User: The target is a 4Fe-4S ferredoxin-type domain-containing protein from Chloroflexota, possibly just one domain of it: MVNLRIDGGRCPPCLRCLAAIACLKGALVQERAGTPPVLDPDRCSGCGFCGPACPHDAVVEEEVPVHA

The starting design is an 80-residue minibinder: STAEHVAVFRRIGLSEEDIRNYRRRMRRLRRGEPVSRDDVRRDIIAIARAAWENGSDEEVALARAGMRALLDLLEAVEAQ

Predicted complex (target, then binder):
């Protein structure tokens, strides 16, 4: 299981968000050009496409601690 | 159709290698055969990057439809 978040220190934002293009579940959506994408964790399936897609590494995939 | 999706991918500059990979994944998944999720992820990201670099808003939407078709098939096979 993974948690997603947007790292504001790394997110410029972009005119068109590549991570949002890669998100096919509607969990990460850029509502206006040049704004950070909006994350809806209820729609996220944990596919892992958005994190590697961002050229700024601003979408962070954090795993829930296994032993905690 | 796959041919329509491939036409869009080619128009936005996706490499012929990545197009062949997409076609191969779709073919295997349509047969109900498993495909690596890592391979699908790489295909999806390659398409998204090409669309991001070169696509009009319409071409991005069409490319996403092809990406979604691949993901839908992967999820269907994983659920069986």
């Amino acid at each position: 299981m993974v948690n997603l978040r947007i790292d504001g220190g790394r997110c410029p934002p972009c005119l068109r968000c590549l991570a949002a293009i890669a998100c096919l579940k509607g969990a990460l959506v850029q509502e206006r050009a040049g704004t950070p994408p909006v994350l809806d964790p209820d729609r996220c399936s944990g596919c892992g496409f958005c994190g590697p897609a961002c050229p700024h590494d601003a979408v962070v995939e954090e795993e829930v601690p296994v032993h905690a | 159709s796959t041919a329509e999706h491939v036409a869009v991918f080619r128009r936005i500059g996706l490499s012929e290698e990545d197009i062949r990979n997409y076609r191969r994944r779709m073919r295997r998944l349509r047969r109900g055969e498993p495909v690596s999720r890592d391979d699908v992820r790489r295909d999806i990201i390659a398409i998204a990057r090409a669309a991001w670099e070169n696509g009009s808003d319409e071409e991005v939407a069409l490319a996403r439809a092809g990406m979604r078709a691949l993901l839908d098939l992967l999820e269907a096979v994983e659920a069986q």

Where do they meet?

Reply: The site includes the target's helical L18, A20, I21, A22, F49, P52 and A53, and loop residues R16, C23, L24, K25, S45, C47 and G48. The binder covers it with helices 3 and 4 and the loop between them. All structures and outcomes here come from a prediction model and may not reflect real binding.

User: Does the variant with R41W, R64H and E75Y outperform the start?

Reply: No, it is predicted to underperform badly, with no reliable pose. Originally, R41 on helix 3 rests on target F49. On helix 4, R64 hydrogen-bonds to the target backbone at A20, I21 and C23, and E75 forms a salt bridge with target K25. Histidine lacks arginine's reach and tyrosine lacks glutamate's charge, so either could contribute.

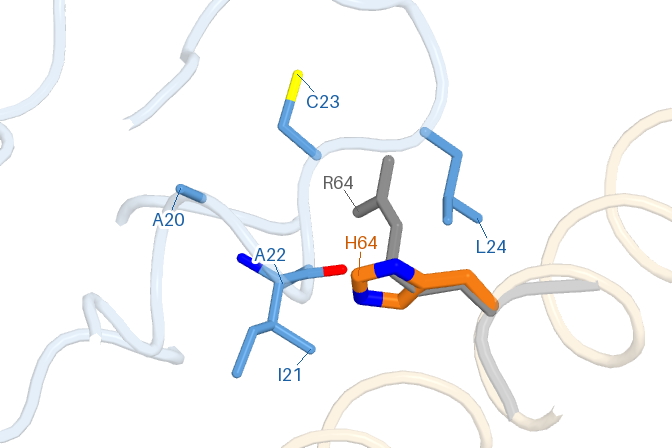
R64H overlaid on the earlier pose near target A20 to L24, with the old side chain gray, the new one orange and the target blue. In every panel, a dashed line is a polar contact in that particular model; a bond that most other predictions lack is treated as absent in the text.

User: Explain what R37W, R49W, G55K and M67Y do to binding.

Reply: They severely impair predicted binding, leaving the placement uncertain. Both helix 3 arginines only graze the target, but loop residue G55 makes a backbone hydrogen bond to target R16, and M67 on helix 4 lies against target L24. The larger replacements may not fit.

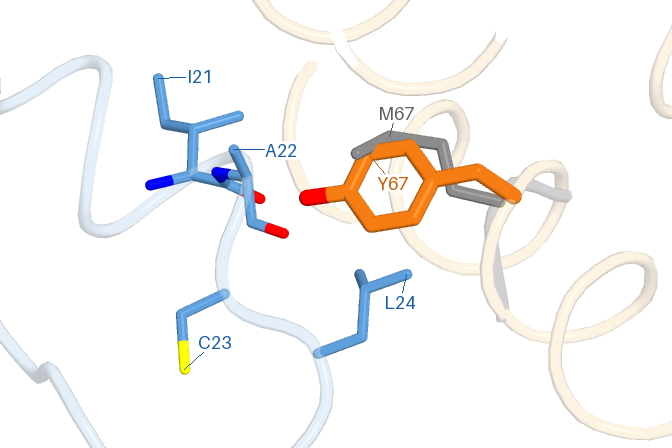
M67Y overlaid on the earlier pose near target I21 to L24.

User: Are D39A, R41A, W52A and L71F expected to increase affinity?

Reply: Yes, an increase is expected, making this the current lead. F71 on helix 4 keeps leucine's contacts with target L24 and F49 and adds K25 and C47, plausibly filling that patch better. On helix 3, A41 still meets target F49, while A52 gives up target I21 but hydrogen-bonds to R16 through its own backbone. Position 39 makes no lasting contact. No single change can be credited.

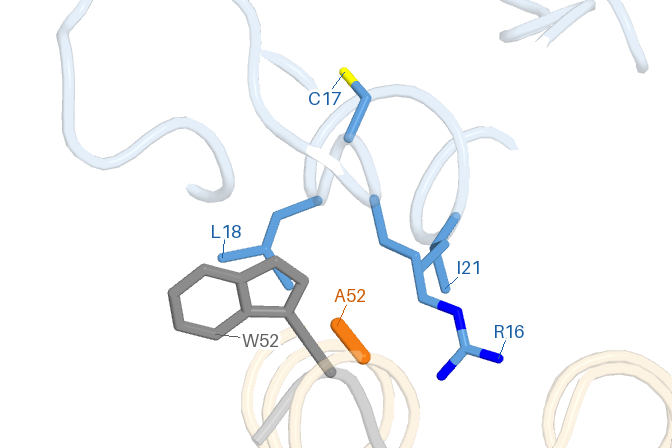
W52A beside target R16, C17, L18 and I21.

User: Does adding Y22W, R68K and L74W outperform the current lead?

Reply: Yes, it is predicted to, so these changes carry forward. W74 on helix 4 newly reaches target F49, as do the binder's R37 and V40, and burying that ring may explain the gain. K68 only brushes target L24, where arginine packed, and W22 on helix 2 stays off the interface.

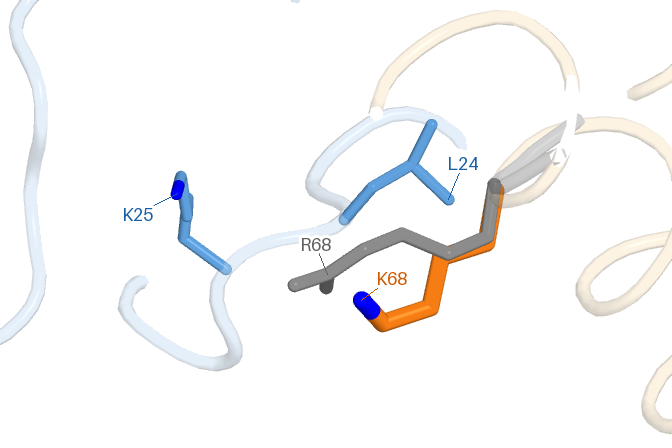
R68K near target L24 and K25.

User: What do I45L, S56D, V60Q and F71W do to binding?

Reply: They sharply weaken it in the model. L45 on helix 3 loses target P52, Q60 on helix 4 loses target R16, and W71 loses target K25. D56 in the loop barely meets R16, like serine before it. The binder's R37 and V40 also leave target F49, suggesting a looser fit overall.

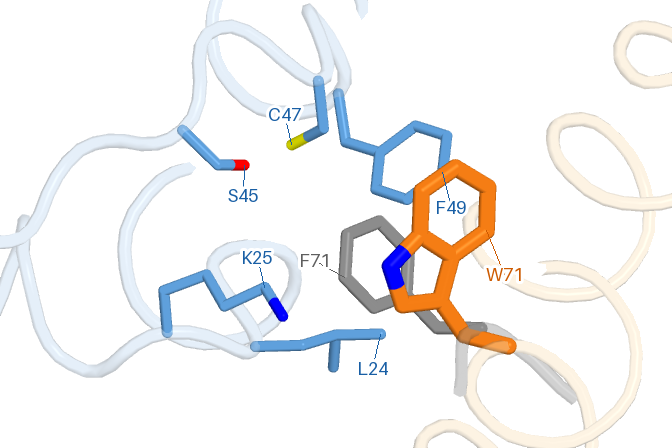
F71W among target L24, K25, S45, C47 and F49.

User: Should A7R and D43T increase affinity?

Reply: Yes, an increase is expected, and this becomes the current lead. Neither position, on helices 1 and 3, steadily touches the target before or after, so contacts don't explain it.

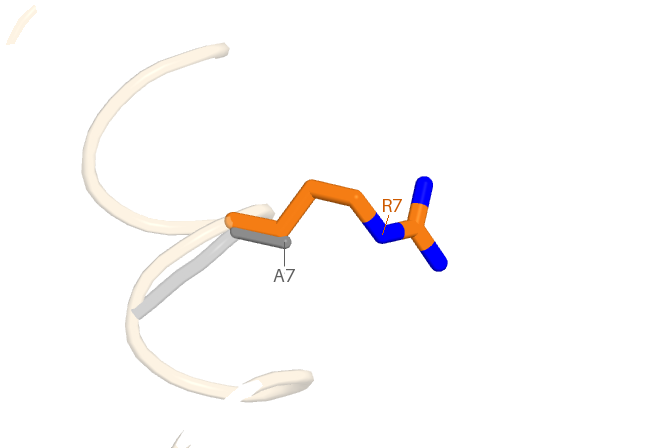
A7R, with no target residue close enough to show.

User: Does the E17R and E59D variant outperform the current lead?

Reply: No, they are predicted to perform alike, so the lead stands. These positions on helices 2 and 4 remain without steady target contact.

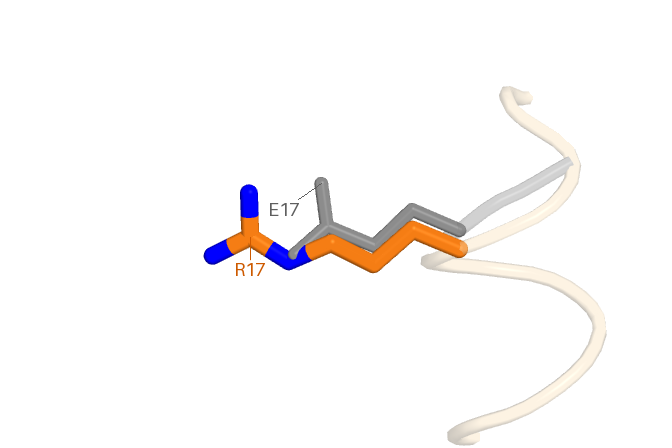
E17R, with no target residue in range.

User: Explain how R37E, I45V, M67L and E75R affect binding.

Reply: They greatly impair predicted binding, and no dependable pose emerges. In the current lead, R37 hydrogen-bonds to the backbone of target C47 and G48; glutamate cannot donate such bonds. R75 would face target K25 with like charge, while the other changes reshape hydrophobic contacts with target P52, A53, I21 and L24.

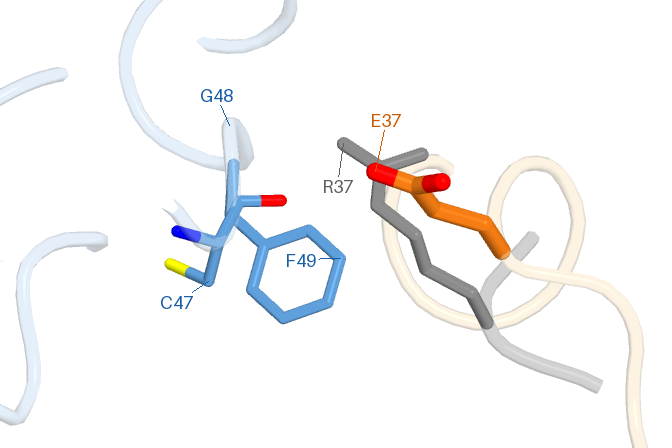
R37E beside target C47, G48 and F49.

User: Are R37S, A41I, D57F and R64W expected to raise affinity?

Reply: No, a large decrease is expected, with the pose unresolved. The step removes both arginines that bond to the target backbone, plus the salt bridge from D57 on helix 4 to target R16. Isoleucine also adds bulk beside target F49.

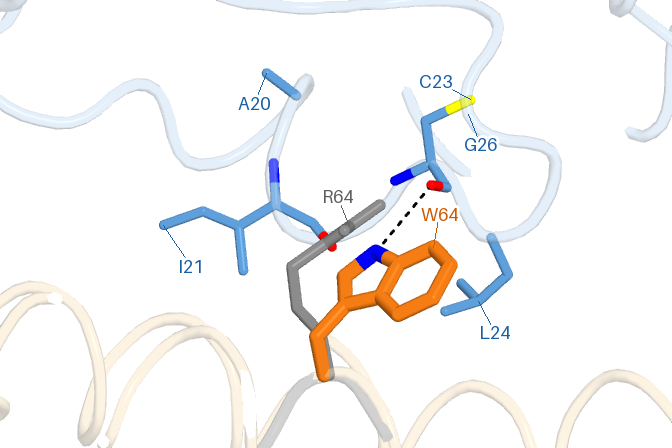
R64W near target A20, I21, C23, L24 and G26.

User: Would R37M, G55Y, K68R and F71L outperform the current lead?

Reply: No, they are predicted to fall far short, without a trustworthy pose. Positions 68 and 71 revert to their starting residues, methionine cannot reproduce R37's hydrogen bonds, and tyrosine may strain the loop beside target R16.

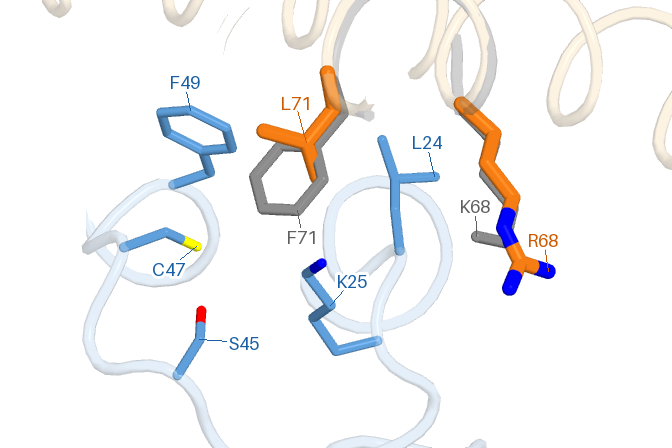
F71L and K68R near target L24, K25, C47 and F49.

User: What do I44L, A48T, A52L and R64Q do to binding?

Reply: They markedly impair modelled binding. On helix 3, L44 keeps target F49 but loses A22 and L24, T48 trades target A22 for L18, and L52 loses its bond to target R16. The shorter Q64 bonds to target I21 but no longer to C23. The center of the interface appears to loosen.

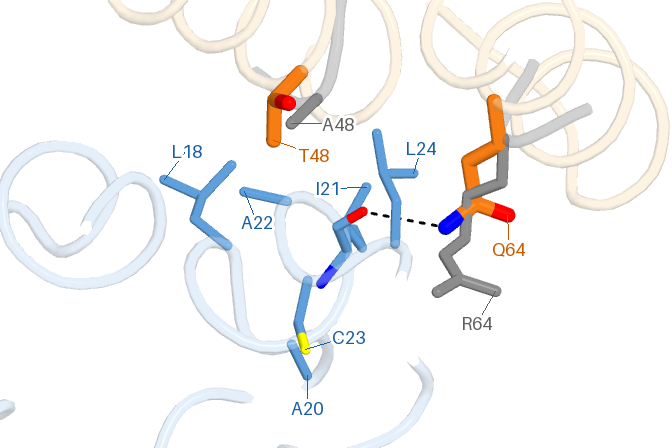
R64Q and A48T near target L18 and A20 to L24.

User: Is an affinity increase expected from I44L, A48F and R64Q?

Reply: No, a steep decrease is expected. L44 and Q64 show the same losses with A52 retained. F48 reaches target L18 and A53 but leaves I21, and W74 comes off target F49, so the new ring may wedge the surfaces apart.

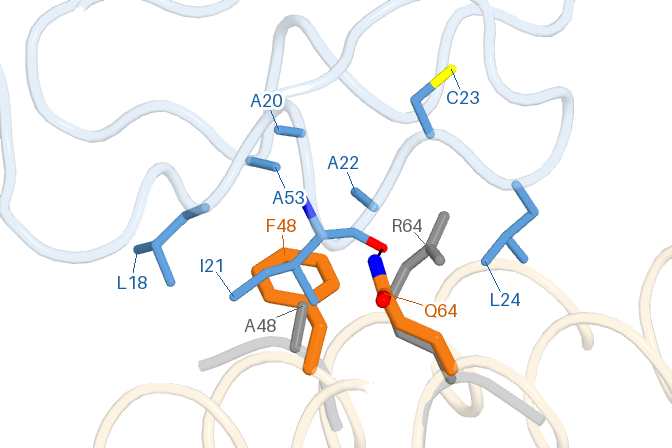
R64Q and A48F near target L18, A20 to L24 and A53.

User: Does the A48I, R64Y and K68N variant outperform the current lead?

Reply: No, it is predicted to underperform heavily. Y64 touches target I21 without arginine's hydrogen bonds, and N68 still only skims target L24. I48 adds target L18, but the binder's A52 and G55 lose their bonds to target R16. Extra packing apparently cannot repay those losses.

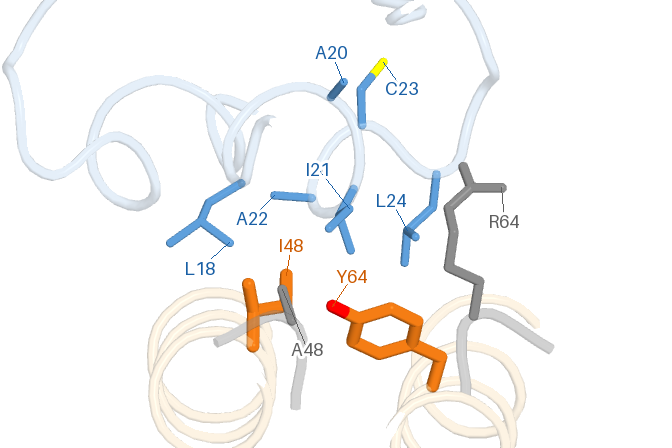
R64Y and A48I near target L18 and A20 to L24.

User: Explain the effect of V40W, R49F, A52Y and G55F on binding.

Reply: Predicted binding drops drastically, and no pose is convincing. V40 sits against target F49, R49 grazes target L18, and A52 and G55 hold target R16 by backbone bonds. Aromatic rings throughout may crowd these close approaches.

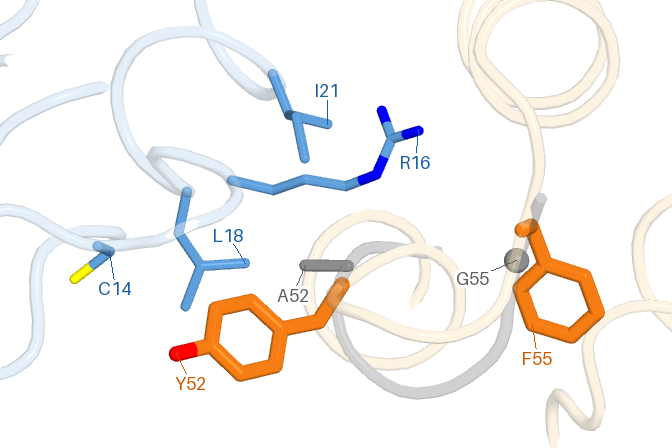
A52Y and G55F near target C14, R16, L18 and I21.

User: Should I44A, A52G, G55L and R64Q increase affinity?

Reply: No, a large decrease is expected. A44 loses target A22 and L24, G52 hardly touches the target, and Q64 again misses target C23. L55 keeps its bond to target R16, and the binder's R49 and N54 gain hydrogen bonds, but seemingly too little to compensate.

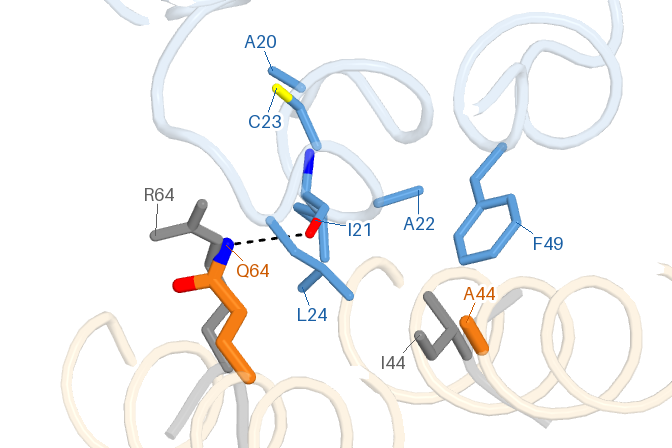
R64Q and I44A near target A20 to L24 and F49.

User: Do A3D, E33R, E59D and V60L outperform the current lead?

Reply: Yes, the model favors them, and they carry forward. Only position 60 steadily meets the target, touching R16 and I21 before and after. The larger leucine may fill that space better, but D3 on helix 1, R33 in a loop or D59 could contribute.

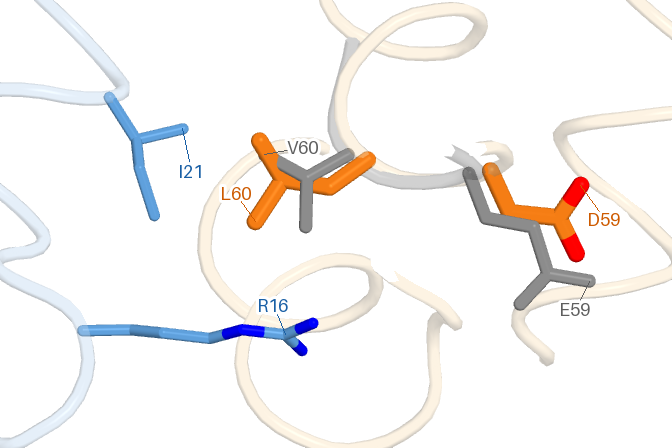
V60L and E59D near target R16 and I21.

User: What do the binder changes E16R, D59E, A69E and F71L do to binding?

Reply: They impair predicted binding, so the lead stands. L71 loses target K25 and C47, and E75 stops packing against K25. The other changes, on helices 2 and 4, make no steady contact, which points to the lost ring without proving it.

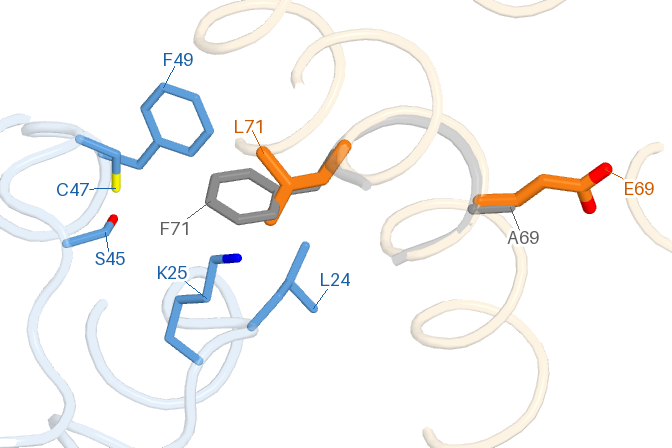
F71L and A69E near target L24, K25, C47 and F49.

User: Which design is best overall, and what does this target want?

Reply: The design completed by A3D, E33R, E59D and V60L is predicted to bind far better than the start, with a confident interface: STDEHVRVFRRIGLSEEDIRNWRRRMRRLRRGRPVSRDAVARTIIAIARAAAENGSDEDLALARAGMKALFDLWEAVEAQ

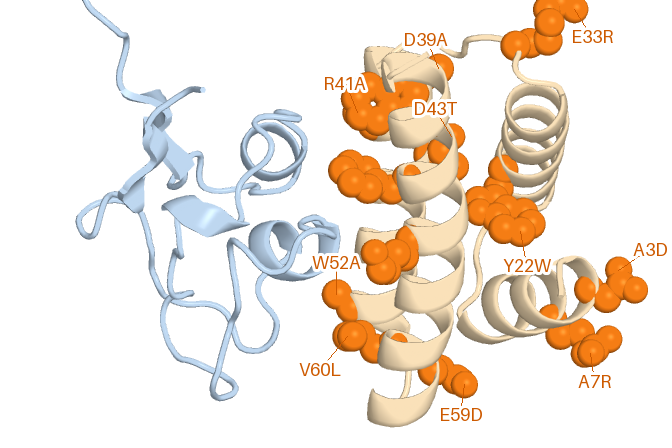
The final complex, target pale blue and binder pale orange, with side chains that differ from the start as orange spheres.

The predictions favor a hydrophobic center: binder I44, I45, L60 and M67 against target I21, A22, L24, P52 and A53, with V40, F71 and W74 around target F49. Small alanines at binder positions 41, 48 and 52 appear to allow a close fit.

Around that center, they favor binder R37 and R64 donating hydrogen bonds to the target backbone, D57 and E75 pairing with target R16 and K25, and a glycine at 55 whose backbone meets R16.

They argue against replacing R37, I44, G55 or R64, enlarging A48, or exchanging F71 for leucine or tryptophan. Because every step combines changes, these are recurring patterns rather than isolated effects.